# Tuning a nanobody against a hemerythrin domain protein

The starting design is a 113-residue nanobody, modelled against a mostly helical face of a hemerythrin HHE cation binding domain-containing protein from Propionispora.

Target: MTFKVWNDNFSVNNPTMDADHQKMTELIGHLHELVTLQQNQSLISLLLNELVQHAESHFCREEQFLREIDSSDLEIQSIQHELYLEKVRECRAYIERGEYSKARQIVPFLNNWFLYHVETVDMKYKQ

Starting design: QVQLQESGGGLVQPGGSLRLSCAASGTISSSYLLGWYRQAPGKERELVASITSTGLTLYAESVEGRFTISRDNVKNTLYLQMNSLKPEDTAMYYCRDATTGSWGQGTQVTVSS

The predicted pose of the binder on its target:
Amino acid sequence: MTFKVWNDNFSVNNPTMDADHQKMTELIGHLHELVTLQQNQSLISLLLNELVQHAESHFCREEQFLREIDSSDLEIQSIQHELYLEKVRECRAYIERGEYSKARQIVPFLNNWFLYHVETVDMKYKQ
Amino acid sequence: QVQLQESGGGLVQPGGSLRLSCAASGTISSSYLLGWYRQAPGKERELVASITSTGLTLYAESVEGRFTISRDNVKNTLYLQMNSLKPEDTAMYYCRDATTGSWGQGTQVTVSS
Repeated sequence: MTFKVWNDNFSVNNPTMDADHQKMTELIGHLHELVTLQQNQSLISLLLNELVQHAESHFCREEQFLREIDSSDLEIQSIQHELYLEKVRECRAYIERGEYSKARQIVPFLNNWFLYHVETVDMKYKQ
Repeated sequence: QVQLQESGGGLVQPGGSLRLSCAASGTISSSYLLGWYRQAPGKERELVASITSTGLTLYAESVEGRFTISRDNVKNTLYLQMNSLKPEDTAMYYCRDATTGSWGQGTQVTVSS
């Protein structure tokens, strides 16, 4: 299992971004739990909608921050954010079709990709 | 390596209340997700309520508005306040720490007139 859990080494020294990042990993972990334990579709769908909404809000806040500091990474961040959202929506589509095995395979990837993004891309704005 | 121990179950009349506690042998402050599950005879184990370290809660539709999950990180205890109990709430209730994958041994709740 490659599921990573939030710890302080992922901090970018920005309380708003750190809180957003932690909530992302908690929602993904919650999703992983419900899919692994084969909980009902309505609960899993509700959680996926919360994840999409939080991701969209977080990416908006993060891109606004990058604009304010005139970061050269804004375009790369925006591209990666869109790719991530596409994957979350793919997971949601699998759940809506009852394809829980496929959704279960995506969920650890969502967490690992997100934390890798934090470690490698978001860390560039850590000051 | 965290051990979980539930308490507070028992026999109660319909409309009554119970408060379940789950004591942990280690710190729960680092757990990203704690939850209560239940299993009635002949049924699958199902989520009742869960709470993240940031306080985000999720409730099964059948208990929303009647049950409240909370966590006390100082006392290392997870709670489930159950109000307006119904016979269909009868089940073995289990505490779960998703970070460690640990389950408690369970506490029986029986709602019967």

Every structure, gain, loss and tie here is computed rather than measured. Numbering runs sequentially along each chain, not by an antibody scheme.

The binder's CDR2 loop lies along target Q22, E26, L27 and H30 and reaches L43, while CDR1 covers target F3, G29, H30 and E33. CDR3 meets target E33 and L37, and the framework rests against target L37, Q39 and L43.

Each candidate makes one or more swaps in the incumbent, the best binder so far.

## 1. R96→W

Keep, cut or indifferent: what is the call on R96→W?

Prediction: Cut; binding worsens sharply.

In CDR3, R96 forms a salt bridge with target E33 and leans on L37. With tryptophan, no reliable binding pose emerges, plausibly because a neutral ring cannot replace the charge pairing.

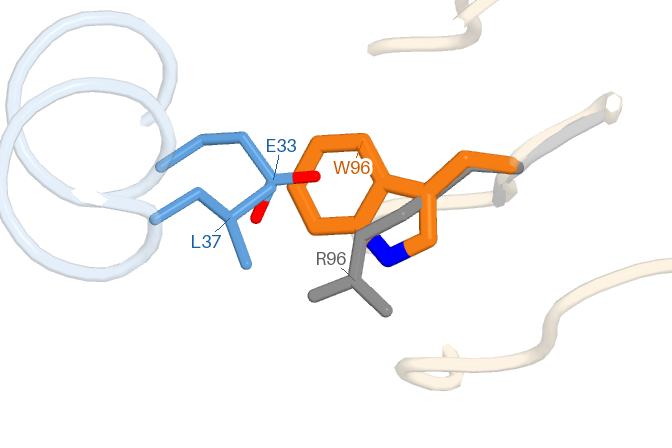
R96→W overlaid on the earlier pose, with the old side chain gray, the new one orange, and target E33 and L37 blue. In every panel, a dashed line is a polar contact in that particular model; the text counts only contacts that most of the models share.

## 2. S53→D/A98→I

What would you anticipate from S53→D/A98→I?

Prediction: A steep decline in binding.

Binder S53 hydrogen-bonds to target Q22 and E26, and A98 touches target E33. The candidate cannot be placed with confidence. Aspartate may repel E26, or isoleucine may crowd E33.

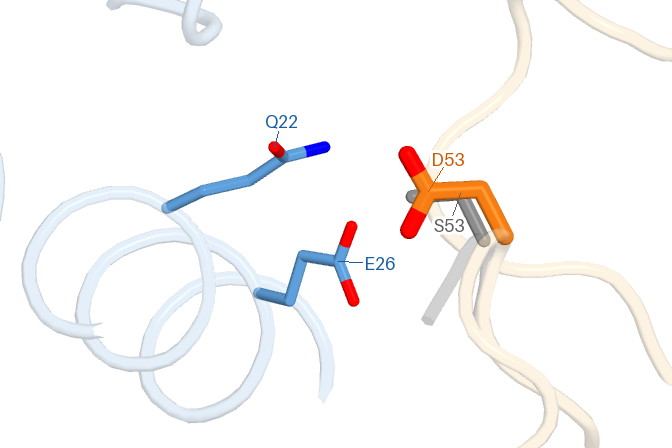
S53→D overlaid on the earlier pose, beside target Q22 and E26.

## 3. Y32→F

Is Y32→F worth synthesizing for tighter binding?

Prediction: Probably not; binding looks unchanged.

In CDR1, Y32 rests on target F3 and G29. Phenylalanine keeps G29 and trades F3 for V5, suggesting the hydroxyl matters little here. Tyrosine stays.

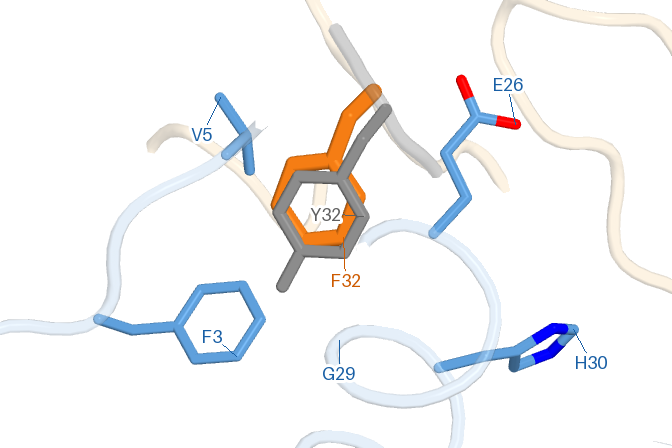
Y32→F among target F3, V5 and G29.

## 4. L56→F

Might L56→F bind more poorly?

Prediction: No; it should bind better.

In CDR2, L56 touches only target L27. Phenylalanine also reaches target H30, L47 and E50, so its broad ring probably covers surface that leucine leaves open. This candidate becomes the incumbent.

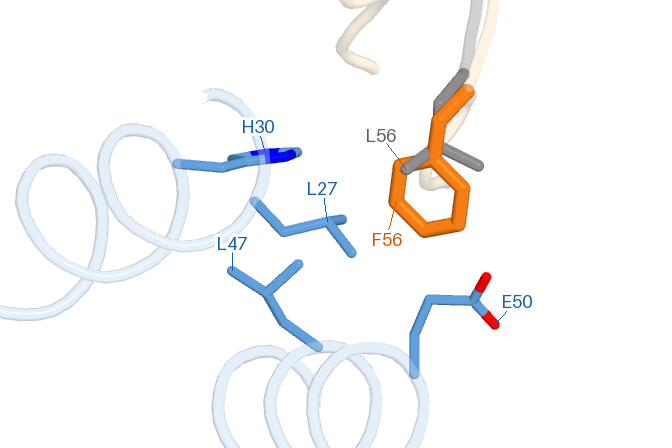
L56→F with target L27, H30, L47 and E50.

## 5. S50→R

Is S50→R favourable or unfavourable for binding?

Prediction: Strongly unfavourable.

The small S50 in CDR2 hydrogen-bonds to target H30. Arginine leaves the binder without a convincing pose, perhaps because a long, charged side chain cannot fit there.

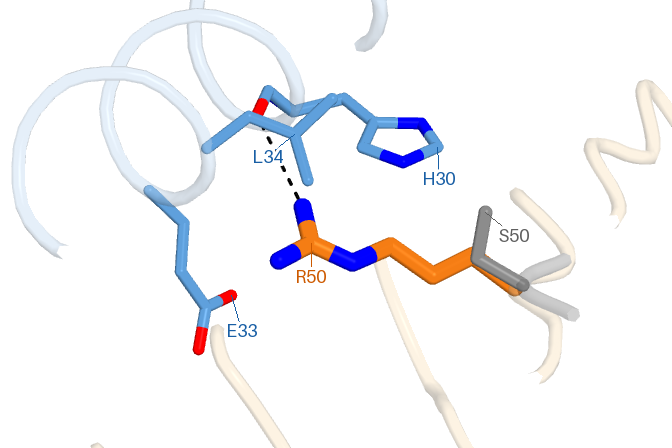
S50→R near target H30, E33 and L34.

## 6. Y32→H

Should we keep Y32→H, cut it, or shrug?

Prediction: Cut; binding worsens.

In this incumbent, Y32 lies against target F3, V5, E26 and G29 and hydrogen-bonds to the G29 backbone. Histidine holds no lasting contact. Its smaller, more polar ring seems less suited to this partly greasy patch than tyrosine or phenylalanine.

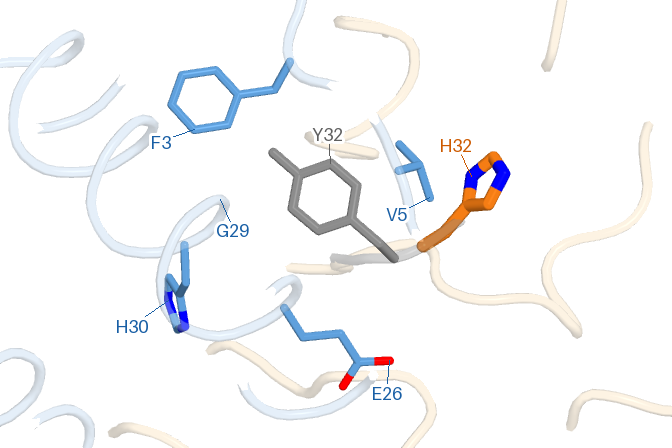
Y32→H beside target F3, V5, E26 and G29.

## 7. F56→L/L58→Q

If you try F56→L/L58→Q, what happens to binding?

Prediction: A large decline.

No dependable pose remains. One swap removes the helpful ring at 56, while the other puts a polar amide where binder L58 meets target H30, L43 and L46. Both may cost hydrophobic contact, but glutamine's share is unknown.

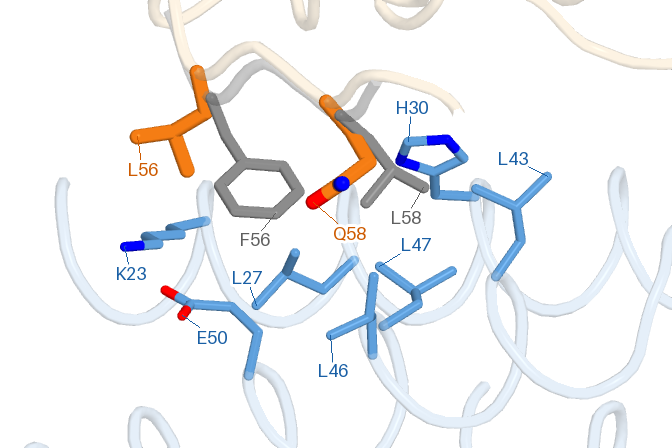
F56→L/L58→Q overlaid on the earlier pose, with target L27, H30, L43 and L46.

## 8. F56→I

If tighter binding is the goal, is F56→I worth making?

Prediction: No, it probably binds worse.

Isoleucine gives up target L27, H30, L47 and E50 and touches only K23. Binder Y32 also loses its hydrogen bond to the target G29 backbone. Hydrophobicity alone seems insufficient at 56, where a ring offers more reach.

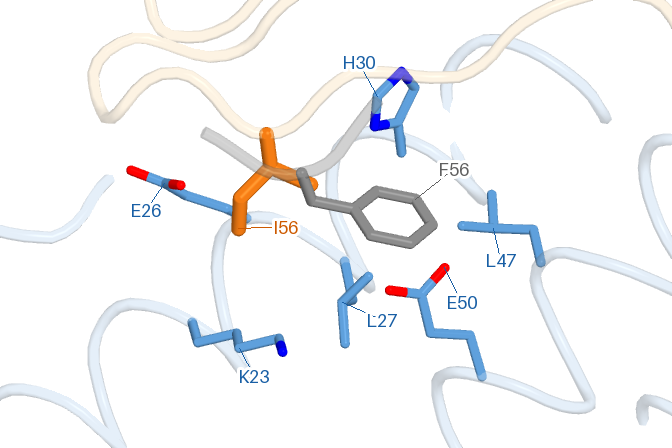
F56→I among target K23, L27, H30, L47 and E50.

## 9. T52→I/S53→A

Would you expect T52→I/S53→A to weaken binding?

Prediction: No; it should bind far better.

In CDR2, T52 only grazes target E26 and H30, whereas isoleucine settles against both and against L27. Alanine gives up serine's hydrogen bonds to target Q22 and E26 but bonds to E26 through its backbone.

Nearby, binder T54 gains target K23, binder F56 loses target H30 and L47, and binder L58 loses target H30. Fuller nonpolar packing at 52 may outweigh those losses, though neither swap can be credited alone. Both carry forward in the new incumbent.

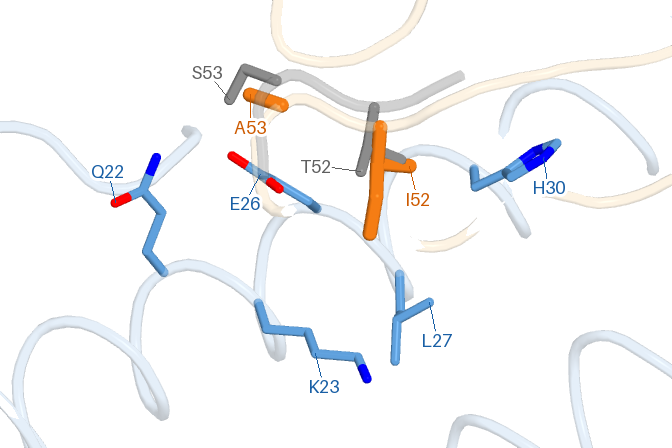
T52→I/S53→A with target Q22, E26, L27 and H30.

## 10. F56→W

Does F56→W help or hurt binding?

Prediction: Neither; it looks neutral.

Binder F56 now contacts target L27 and E50. Tryptophan adds target K23 and L47, plus a hydrogen bond to E50. The contacts don't explain why this brings no gain. Phenylalanine stays.

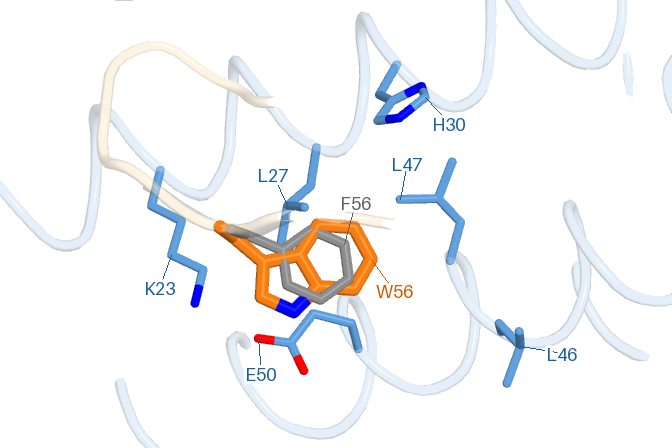
F56→W beside target K23, L27, L47 and E50.

## 11. I52→K/T54→Y

What is your call on I52→K/T54→Y: keep, cut or indifferent?

Prediction: Cut; binding is much worse.

Binder I52 sits against target E26, L27 and H30, while T54 touches target Q22 and K23 and hydrogen-bonds to E26. The candidate finds no trustworthy pose. Lysine may bury a charge, or bulky tyrosine may disrupt threonine's close fit.

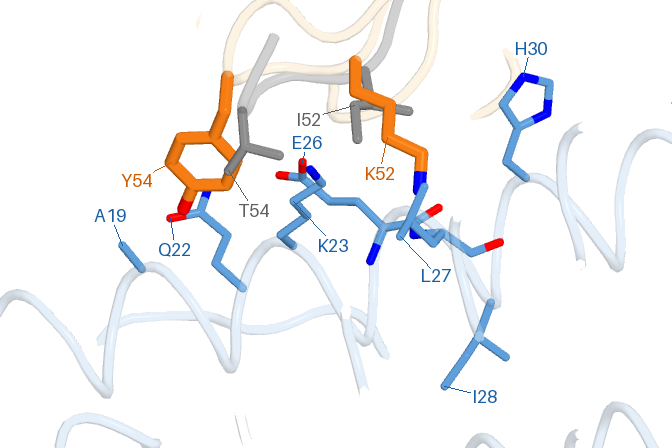
I52→K/T54→Y overlaid on the earlier pose, near target Q22, K23, E26, L27 and H30.

## 12. S50→F

How do you expect binding to respond to S50→F?

Prediction: With a sharp drop.

Phenylalanine cannot make serine's hydrogen bond to target H30, and the binder's placement becomes uncertain. Since arginine also fares badly, this position likely needs a small side chain, the hydroxyl, or both.

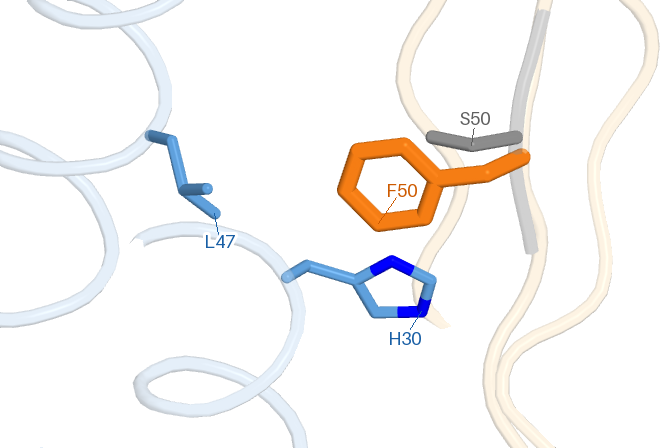
S50→F with target H30 and L47.

## 13. R96→Q

Does R96→Q merit synthesis as a tighter binder?

Prediction: No, it probably binds far worse.

Glutamine is polar but neutral, so it cannot keep the salt bridge to target E33, and no credible pose appears. Alongside the tryptophan result, this points to lost charge more than excess bulk.

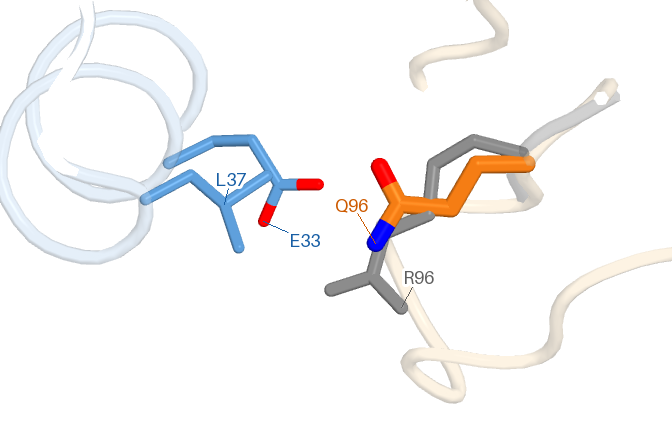
R96→Q overlaid on the earlier pose, beside target E33 and L37.

## 14. F56→A/L58→E

Could F56→A/L58→E bind less well?

Prediction: Yes, much poorer binding is expected.

Alanine removes the ring lying on target L27 and E50, and glutamate brings a charge to where leucine meets target L43 and L46. Either could explain why the candidate has no clear pose.

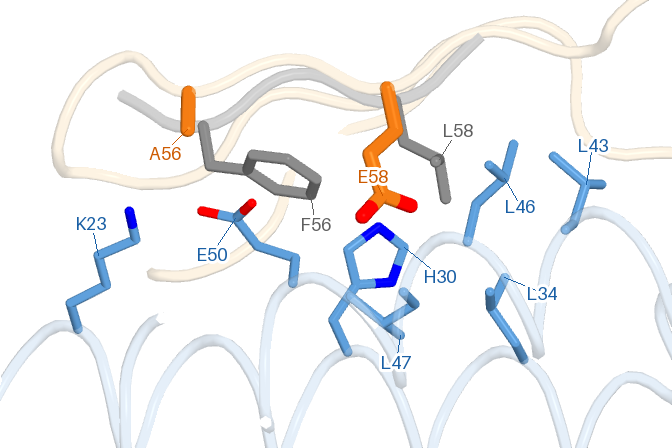
F56→A/L58→E overlaid on the earlier pose, with target L43, L46 and E50.

## 15. Y32→H/R96→I

Would you rate Y32→H/R96→I favourable or unfavourable?

Prediction: Very unfavourable for binding.

The pair replaces the tyrosine covering target F3, V5, E26 and G29 and removes the salt bridge to target E33. No reliable pose results. Earlier single swaps at these positions suggest both contribute.

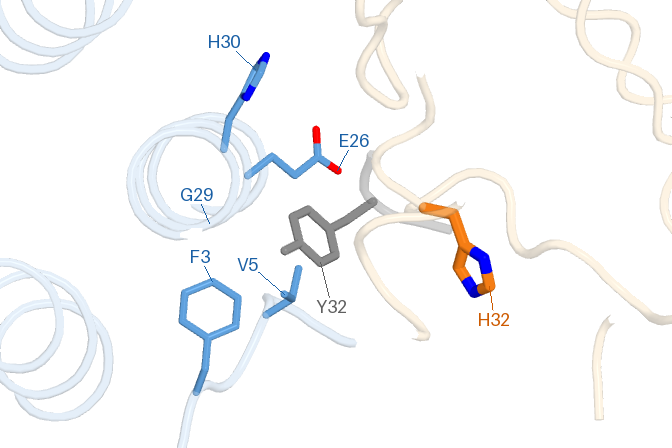
Y32→H overlaid on the earlier pose, among target F3, V5, E26 and G29.

## 16. Y59→F

Keep, cut or indifferent on Y59→F?

Prediction: Indifferent; binding is flat.

At this CDR2 position, either ring merely brushes target L43, so the hydroxyl probably has little to do at the interface. The incumbent stands.

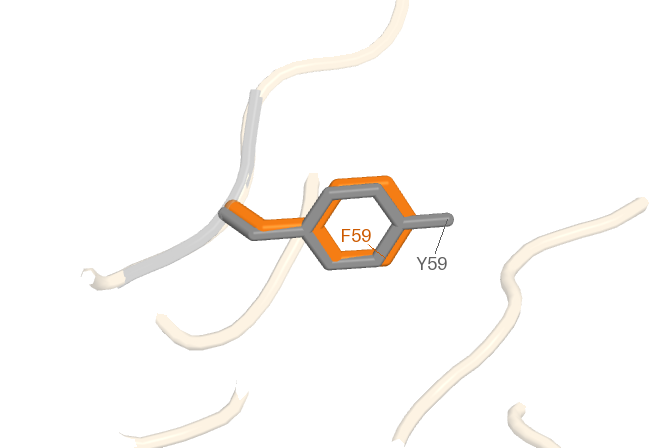
Y59→F, with no target residue near enough to draw.

## 17. A53→S/F56→L

What outcome would you anticipate for A53→S/F56→L?

Prediction: A large decline in binding.

Serine regains hydrogen bonds to target Q22 and E26, but leucine lets go of target L27 and keeps only E50. Binder I52 also loses target L27, and binder T54 stops pressing against target E26. Looser packing seems to outweigh the restored bonds, though the two swaps' effects cannot be separated.

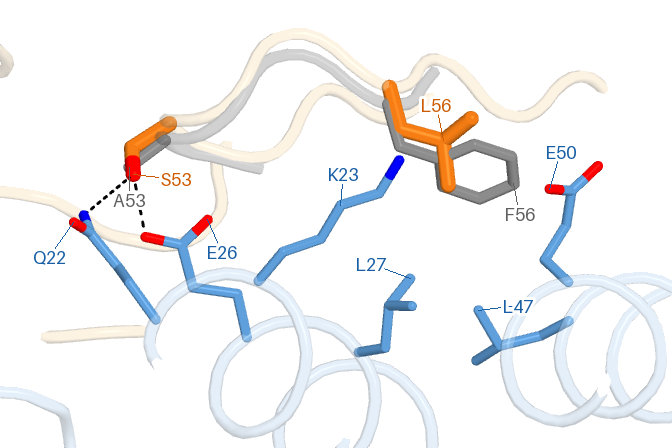
A53→S/F56→L with target Q22, E26, L27 and E50.

## What this target wants

The best design is candidate 9, which carries T52→I/S53→A/L56→F. It has a confidently modelled interface and is predicted to bind far better than the start.

Final design: QVQLQESGGGLVQPGGSLRLSCAASGTISSSYLLGWYRQAPGKERELVASIIATGFTLYAESVEGRFTISRDNVKNTLYLQMNSLKPEDTAMYYCRDATTGSWGQGTQVTVSS

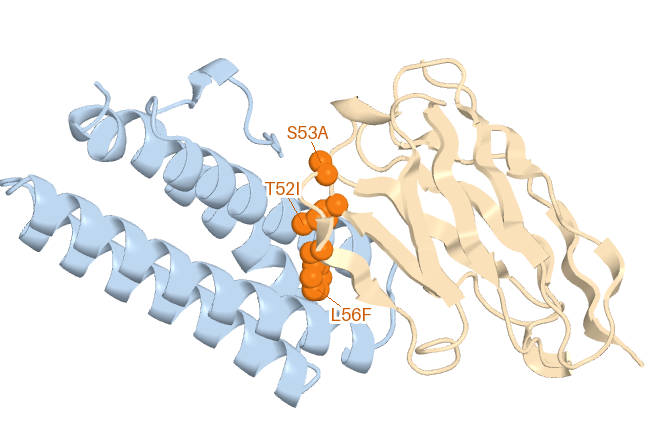
The final complex, with the target pale blue, the binder pale orange and the side chains changed from the start as orange spheres.

The predictions favor a CDR2 that packs closely around target E26, L27 and H30. Binder position 56 does best with an aromatic ring: phenylalanine beats leucine and isoleucine, and tryptophan does about as well. I52 and A53 are favored as a pair.

They also favor keeping the binder's positive R96 opposite target E33, its small, hydrogen-bonding S50 beside target H30, and tyrosine or phenylalanine at 32. Binder T54, bonded to target E26, and L58, against target L43 and L46, look worth retaining, although neither is swapped alone. The framework contacts from binder Y37, R45, L47 and W103 persist but go untested.

The changes to avoid, by these predictions, are bulk at 50, a neutral residue at 96, histidine at 32 and loss of the ring at 56. Polar or charged residues at 58 are also suspect.